# Side-chain swaps in a helical minibinder against a MarR family regulator

The starting design is a 63-residue minibinder that lays two helices against its target, a MarR family transcriptional regulator from Planctomycetia.

Target sequence: MNKATFDEDSFMKIFGIADKIRQTVLHTSTSKKNIALFESMTHRQHKAMLAVLLLMEENPEGTNLKTLAERMSMTVPATSVLVESMVQNNIFLRVTSPRDRRAVCIKLSDFGMSNIENMRKRMNDYVRNLYLDVTDEDKAAFCKVINQLHEKLFPNPNHI

Starting binder sequence: MRRSLAFFLYWDYAQHELWREAEEAADDDDDEKRERLLEAAALVVVIGSFAWHLLEEEEERER

Predicted starting complex, target first:
């Protein structure tokens, strides 16, 4: 139709779009069918799951309690209580390190990983369909703006 | 796979955090802060959904 301008109506559209996505995507992640683990998880449990996932990229065998506490900006005792609750819910496992039998590693269980992957797949199906009619040109324009801002704020040492 | 999964979890966390802070601002009767937090939450949801879509597409190409 008309060439879009960013104005007051654009902000109202953003709120409406956000509300619809939040209702659909986050409602699906907390589905009334209630097979998703996320519906019973607290905010801190969710953050802990993310932290362990990211730490396992650095060490696939898992992480330790001190490292996790540091990542979460929590005390070691508080982190220990949180980890125990997630072990009892079968989201985390405590395992002995193959390299040091005295060391205990914390990692995501197969059950925890499977539920996260199922959630990701369902959300991806929704979001993929949401953006189905967005052209490659519009996607490139979005990326171009982001890259231009990034270059401006984080200048590369190769600017000779 | 893990990049898009980590992004999804962070995206969900970030919008919930902003929404809860907006409720706290409402409890404190601070309408200006509440509106700024709701605006931020809405932007996180919309921009995050698109960024996640692009990240998922990239990961599919790498596979």
């Amino acid at each position: 139709m008309n060439k879009a301008t960013f104005d007051e109506d654009s902000f109202m559209k953003i709120f409406g779009i956000a509300d619809k996505i939040r209702q659909t995507v986050l409602h699906t992640s907390t589905s009334k069918k209630n097979i998703a683990l996320f519906e019973s998880m607290t905010h801190r449990q969710h953050k802990a799951m993310l932290a362990v996932l990211l730490l396992m990229e650095e060490n696939p065998e898992g992480t330790n309690l001190k490292t996790l506490a540091e990542r979460m900006s929590m005390t070691v005792p508080a982190t220990s209580v949180l980890v125990e609750s997630m072990v009892q819910n079968n989201i985390f496992l405590r395992v002995t390190s193959p390299r040091d039998r005295r060391a205990v590693c914390i990692k995501l269980s197969d059950f925890g990983m499977s539920n996260i992957e199922n959630m990701r797949k369902r959300m991806n199906d929704y979001v993929r369909n949401l953006y189905l009619d967005v052209t490659d040109e519009d996607k490139a324009a979005f990326c171009k703006v982001i890259n231009q801002l990034h270059e401006k704020l984080f200048p590369n040492p190769n600017h000779i | 796979m893990r990049r898009s999964l980590a992004f999804f979890l962070y995206w969900d966390y970030a919008q919930h955090e902003l929404w809860r802070e907006a409720e706290e601002a409402a409890d404190d009767d601070d309408d200006e802060k509440r509106e700024r937090l709701l605006e931020a939450a809405a932007l996180v949801v919309v921009i995050g959904s698109f960024a996640w879509h692009l990240l998922e597409e990239e990961e599919e190409r790498e596979r």

The binder's first helix sets L5, F8 and L9 against a largely nonpolar surface that includes target F38, L50, L53, I116 and M123. Its second helix runs past target I14, F15 and A18, then Y131 and F142, and ends in glutamates paired with target R120, R128 and K139.

Every structure and effect on binding described here comes from computation, not experiment. Each trial makes its swaps in the parent, meaning the best design so far.

## Trial 1: A42Q and V46A

The variant with A to Q at position 42 and V to A at position 46 is predicted to bind far less tightly than the parent. Binder A42 normally meets target F15, while V46 covers target I17 and A18. The variant cannot be placed reliably, so its contacts are unknown. Glutamine may crowd this nonpolar patch, or alanine may leave it underfilled.

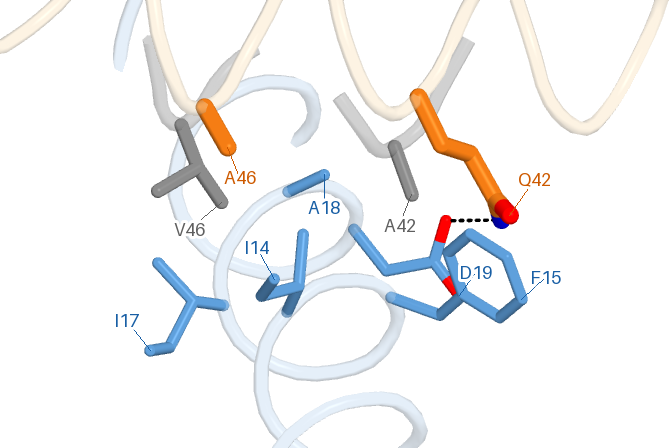
A42Q and V46A near target I14, F15, I17 and A18, with old side chains gray, new ones orange and target residues blue. Dashes in these pictures mark polar contacts in a single prediction; some don't hold up in repeat predictions, and the text doesn't count them.

## Trial 2: L9M, E39Y and S49P

With L to M at position 9, E to Y at position 39 and S to P at position 49, predicted binding worsens. Binder M9 trades target H46 and M49 for I116, and Y39 adds target F11. P49 gives up the serine's hydrogen bond to target Y131, and the backbone bond from binder F50 to Y131 also disappears. Proline, which disrupts helical hydrogen bonding, is a plausible cause.

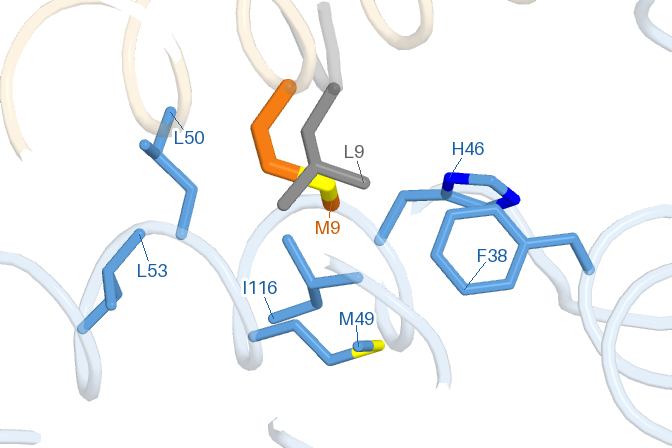
L9M among target F38, H46, M49, L50, L53 and I116.

## Trial 3: L54K and E57R

If L to K at position 54 and E to R at position 57 are introduced, binding is expected to be poorer. Binder K54 touches target C143 but leaves K139 and F142, where leucine rested. Binder R57 pairs with target D136, yet now brings a like charge close to K139, the glutamate's former partner. Added positive charge seems ill suited to this lysine's surroundings.

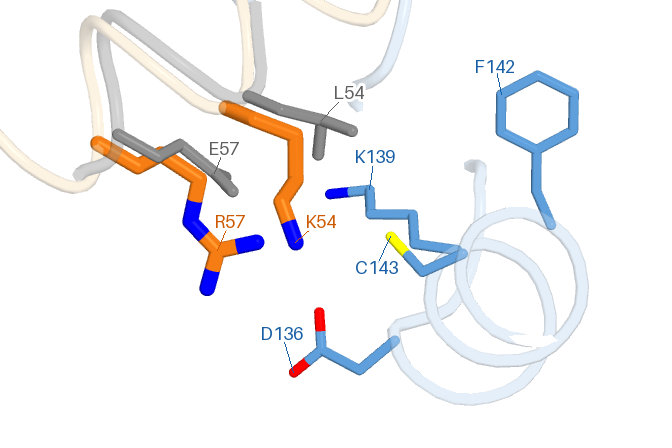
L54K and E57R beside target D136, K139, F142 and C143.

## Trial 4: F50H and E57K

The design carrying F to H at position 50 and E to K at position 57 has much weaker predicted binding than the parent. No dependable pose emerges. The swaps put a more polar ring where phenylalanine met target Y131, V134, K139 and F142, and reverse the charge that paired with K139. Either could be responsible.

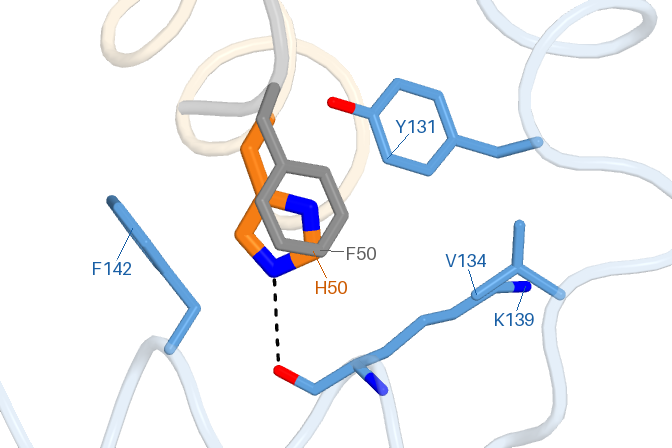
F50H with target Y131, V134, K139 and F142.

## Trial 5: Y13P, F50T and E56Q

For Y to P at position 13, F to T at position 50 and E to Q at position 56, modelled binding declines. Binder P13 loses the tyrosine's hydrogen bond to target H43 and its contact with K47. T50 adds a hydrogen bond to target Y131 but no longer reaches V134 or K139. Q56 replaces a salt bridge to target R120 with a neutral hydrogen bond. Each swap gives something up, so none can be singled out.

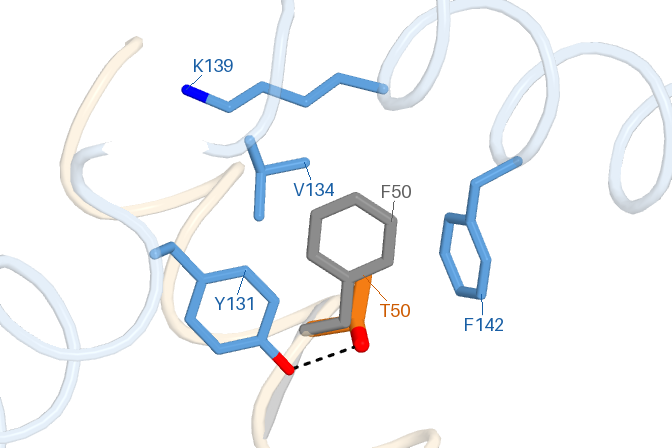
F50T with target Y131, V134, K139 and F142.

## Trial 6: L9I, Y13F and L38E

If L to I at position 9, Y to F at position 13 and L to E at position 38 are combined, binding is predicted to be comparable. Binder I9 keeps target L50 and shifts toward L53 and I116. F13 stays against target H43 and K47 without the tyrosine's hydrogen bond, and binder E17 now bonds to H43, perhaps compensating. Position 38 only grazes target F15 in either form.

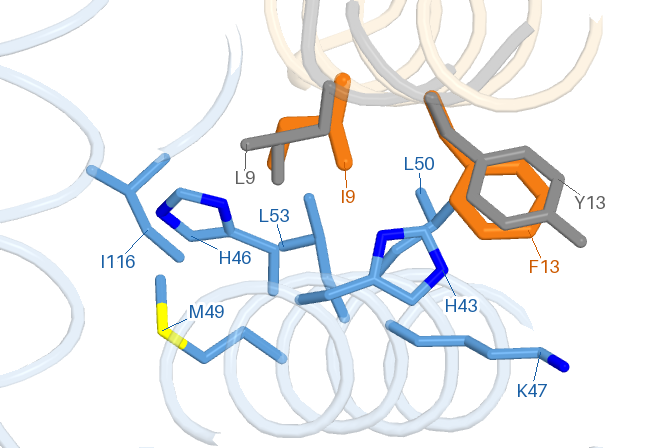
L9I and Y13F near target H43, H46, K47, L50, L53 and I116.

## Trial 7: L9Y and L43Y

The variant with L to Y at both positions 9 and 43 is expected to bind about as tightly as the parent. Binder Y9 trades target L50 for L53 and I116 and hydrogen-bonds to H46. Y43 keeps target I14 and adds F11. Both sites appear to have room for a ring, though the extra contacts bring no evident gain.

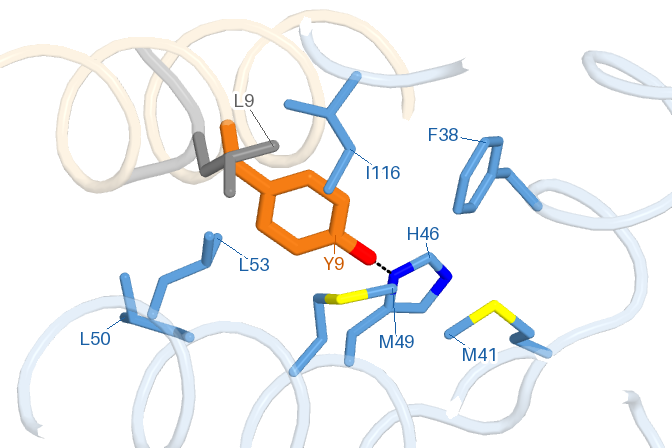
L9Y among target F38, H46, M49, L50, L53 and I116.

## Trial 8: R2Q, E17L and L54I

After R to Q at position 2, E to L at position 17 and L to I at position 54, computed binding holds. Before and after, binder position 2 has no lasting partner and position 17 only brushes target H43. I54 preserves the leucine's contacts with target K139 and F142 and adds C143, suggesting that either aliphatic shape serves.

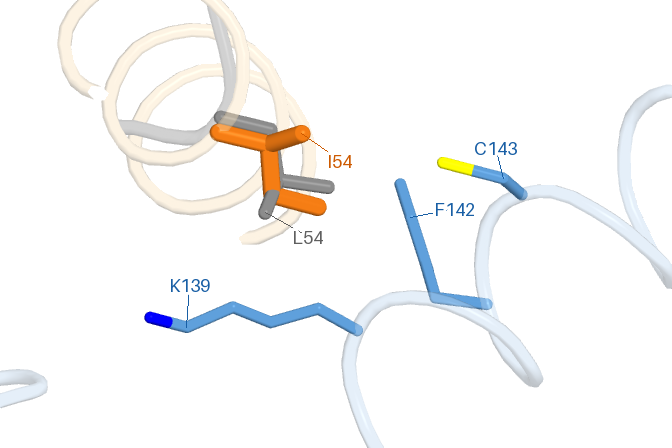
L54I beside target K139, F142 and C143.

## Trial 9: M1A and L9K

If M to A at position 1 and L to K at position 9 are made, binding is predicted to suffer. Neither residue at position 1 steadily engages the target. Binder K9 leaves the leucine's site among target F38, H46, M49 and L50, lying instead along L53 and L54 and pairing with target E57. The salt bridge probably fails to repay the lost nonpolar packing.

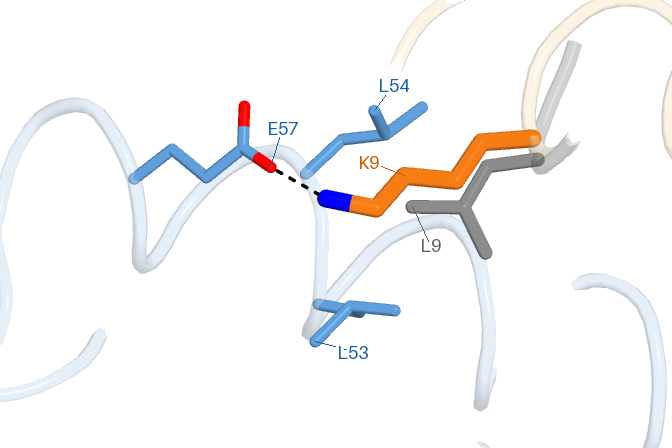
L9K near target L53, L54 and E57, with the old binder laid onto the new pose.

## Trial 10: E39I, V46S and E56D

The design with E to I at position 39, V to S at position 46 and E to D at position 56 is modelled as binding less tightly than the parent. Binder I39 adds target F11, but the small, polar S46 only skims I17 and loses A18. The shorter D56 switches its salt bridge from target R120 to R128, and binder H53 loses its hydrogen bond to target K139. Looser packing or the rearranged polar contacts could account for the decline.

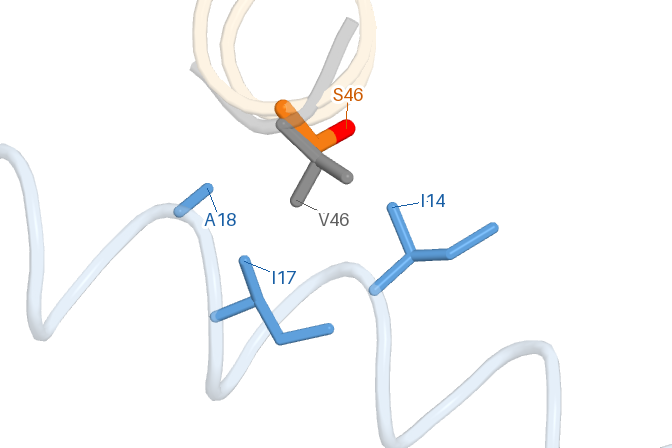
V46S facing target I14, I17 and A18.

## Trial 11: F8Y and F50W

With F to Y at position 8 and F to W at position 50, predicted binding worsens. Binder Y8 leaves target M119, hydrogen-bonds to the backbone of V25 and gains neighbors including L26 and F38. W50 keeps the same partners as phenylalanine. Binder Y10, W52 and H53 lose some contact, hinting at a shifted fit, but the contacts offer no clear explanation.

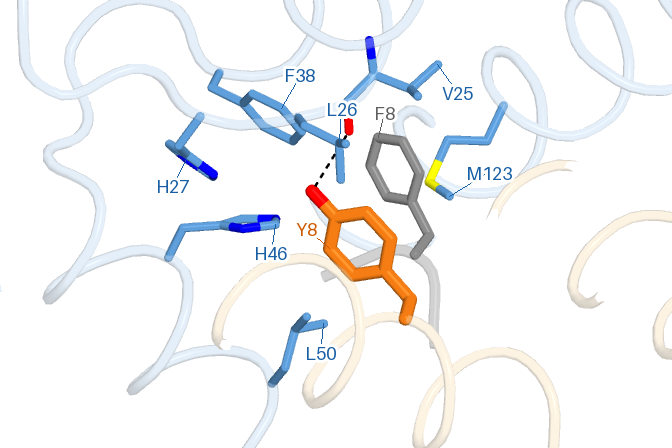
F8Y among target V25, L26, F38, H46, L50 and M123.

## Trial 12: A42M and W52D

If A to M at position 42 and W to D at position 52 are introduced, binding is expected to be poorer. Binder M42 extends from target F15 to F11 and A18. D52 forms a salt bridge with target R120 but abandons M123, N124 and V127, which the tryptophan covered, and binder E60 loses its pairing with target R128. A small charged group is probably a poor substitute for that broad ring.

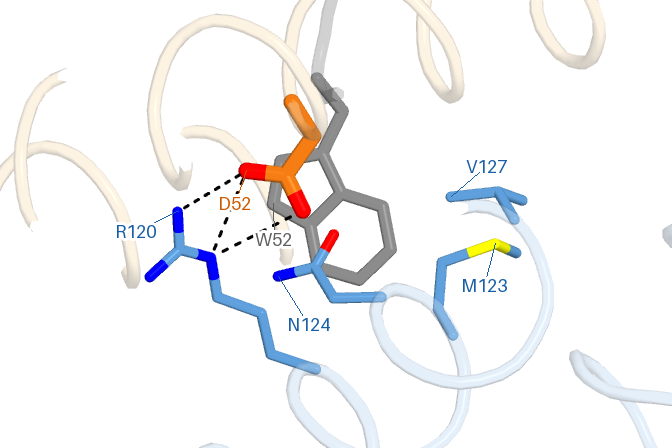
W52D beside target R120, M123, N124 and V127.

## Trial 13: L38V and E39G

The variant with L to V at position 38 and E to G at position 39 is predicted to bind about as tightly as the parent. Binder V38 settles against target F15, which leucine only grazed, while G39 nearly loses the glutamate's contact with that ring. One change may offset the other, or both may matter little.

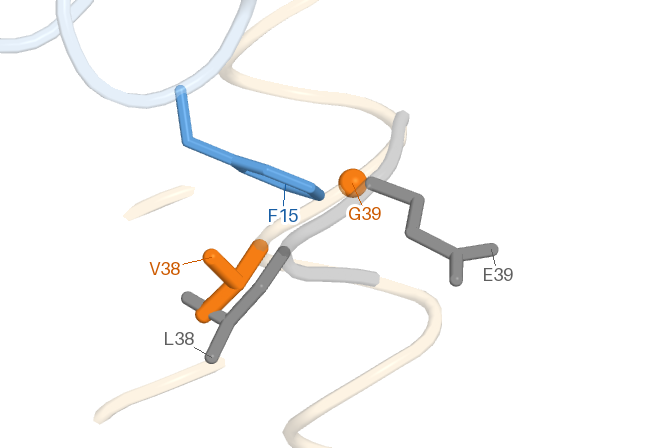
L38V and E39G next to target F15.

## Trial 14: R2H and V46I

For R to H at position 2 and V to I at position 46, modelled binding falls. Binder H2 reaches target L53 and E57, where arginine had no regular partner. I46 retains target I17 and A18 and adds I14. These gains do not explain the result, although isoleucine may be too bulky for a close-fitting site.

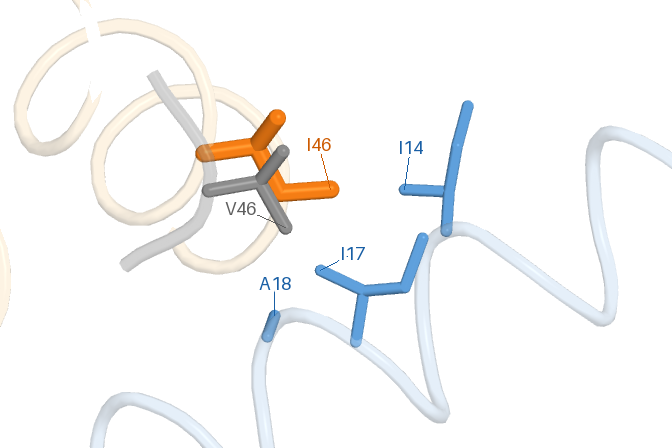
V46I facing target I14, I17 and A18.

## Trial 15: A6I and F50L

If A to I at position 6 and F to L at position 50 are made, binding is predicted to be better. Binder I6 rests against target L54 and E57, on a surface alanine scarcely reached. Binder L50 releases target V134 and K139 but keeps Y131, F142 and the backbone hydrogen bond to Y131. Fuller packing at position 6, an easier fit at position 50, or both may help. This variant becomes the parent.

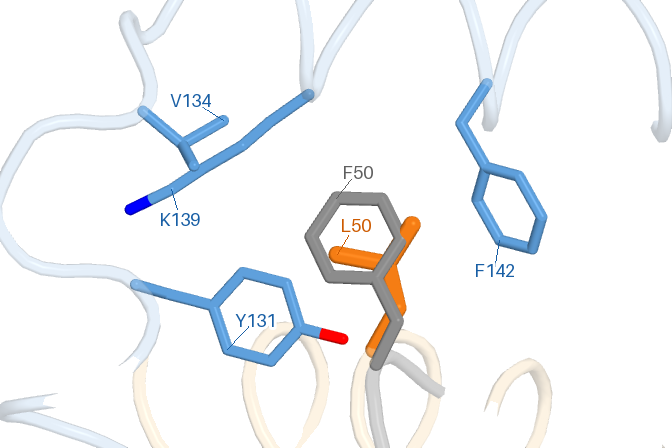
F50L with target Y131, V134, K139 and F142.

## Trial 16: V45A and S49P

The design with V to A at position 45 and S to P at position 49 is expected to bind far less tightly than its parent. It yields no trustworthy pose. Alanine trims the side chain that met target A18 and I21, while proline removes the hydroxyl bonded to target Y131 and may distort the helix. Both variants containing P49 fare poorly, though neither isolates it.

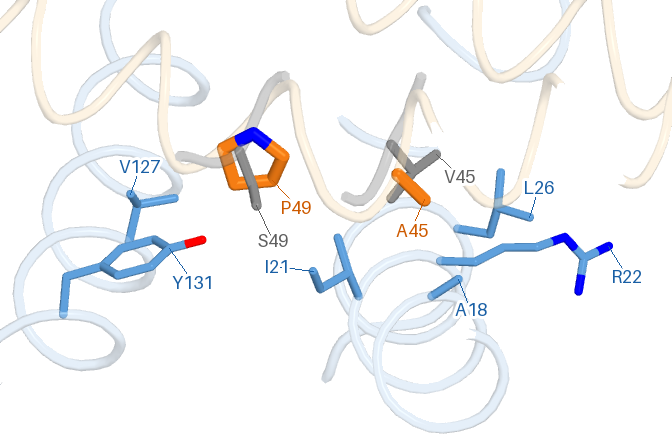
V45A and S49P near target A18, I21, V127 and Y131.

## Trial 17: R2A, L43P and E60A

With R to A at position 2, L to P at position 43 and E to A at position 60, computed binding drops sharply. Binder position 2 remains unengaged, P43 all but loses the leucine's contact with target I14, and A60 forfeits the salt bridge to target R128. A mid-helix proline and the missing charge pair are both credible causes.

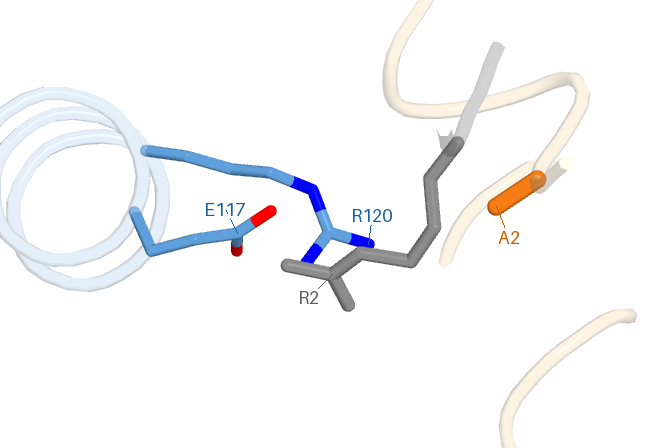
R2A near target E117 and R120.

## Trial 18: D12Q and W19Y

If D to Q at position 12 and W to Y at position 19 are combined, binding is expected to improve. Binder Q12 gives up the aspartate's hydrogen bond to target H46 and lies against target L50, a nonpolar neighbor that may prefer an uncharged residue. Y19 keeps the tryptophan's contact with target R22, adds a hydrogen bond to it and reaches H43. Their separate contributions are unknown, and both swaps pass into the parent.

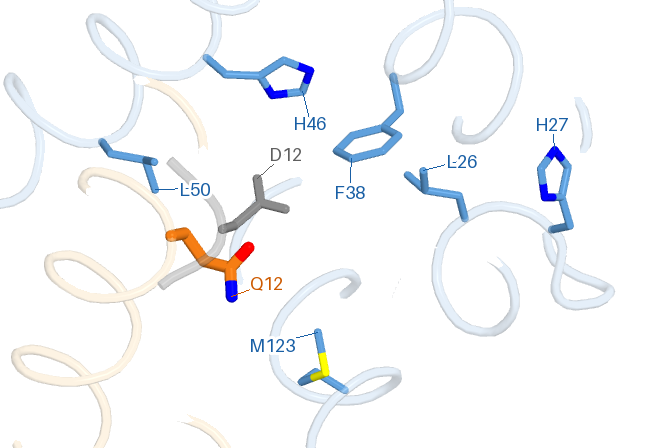
D12Q near target F38, H46 and L50.

## Trial 19: M1I, Y10I and W52F

The variant with M to I at position 1, Y to I at position 10 and W to F at position 52 is predicted to bind more tightly than the parent. Binder I1 stays against target L53 and E57, though without the backbone hydrogen bond to the latter. I10 meets target L50, where tyrosine met L54, and binder L5 and L9 regain target I116. F52 retains all the tryptophan's partners. The first helix may sit better, but no swap can be credited alone. All three are kept.

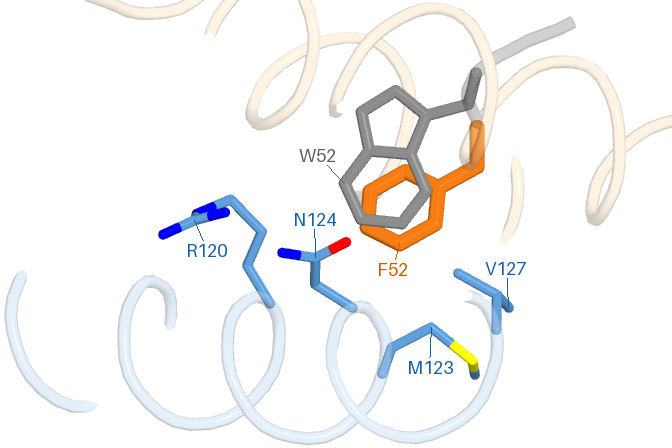
W52F beside target R120, M123, N124 and V127.

## The final design and what the target wants

The best design overall carries M1I, A6I, Y10I, D12Q, W19Y, F50L and W52F. Its interface is modelled with confidence, and its predicted binding is far better than that of the starting design.

Final binder sequence: IRRSLIFFLIWQYAQHELYREAEEAADDDDDEKRERLLEAAALVVVIGSLAFHLLEEEEERER

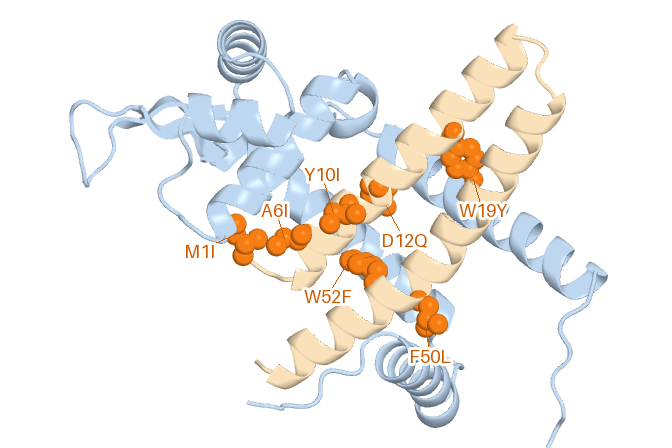
The final complex, with the target pale blue, the binder pale orange and side chains that differ from the start as orange spheres.

Because the swaps come in groups, preferences at single positions are inferences. On the first helix, the predictions favor nonpolar side chains at binder positions 1, 5, 6, 8, 9 and 10, covering target F38, L50, L53, L54, I116 and M123. Position 9 tolerates isoleucine or tyrosine, and the pairing of neutral Q12 with Y19 is favored.

On the second helix, they favor keeping binder A42, V45 and V46 against target F15, I17, A18 and I21, with S49 hydrogen-bonded to target Y131. Leucine suits position 50 and leucine or isoleucine position 54, both beside target F142, while an aromatic ring at position 52 spans target R120, M123, N124 and V127. Binder E56, E57 and E60 supply the negative charges for target R120, K139 and R128, respectively. Positions 38 and 39 appear more forgiving.

The predictions argue against prolines within the helices, charges at positions 9 and 52, positive residues near target K139, and resizing V46. Added contacts or salt bridges do not by themselves improve modelled binding, which appears to depend more on well-fitted nonpolar packing with the existing charge pairs intact.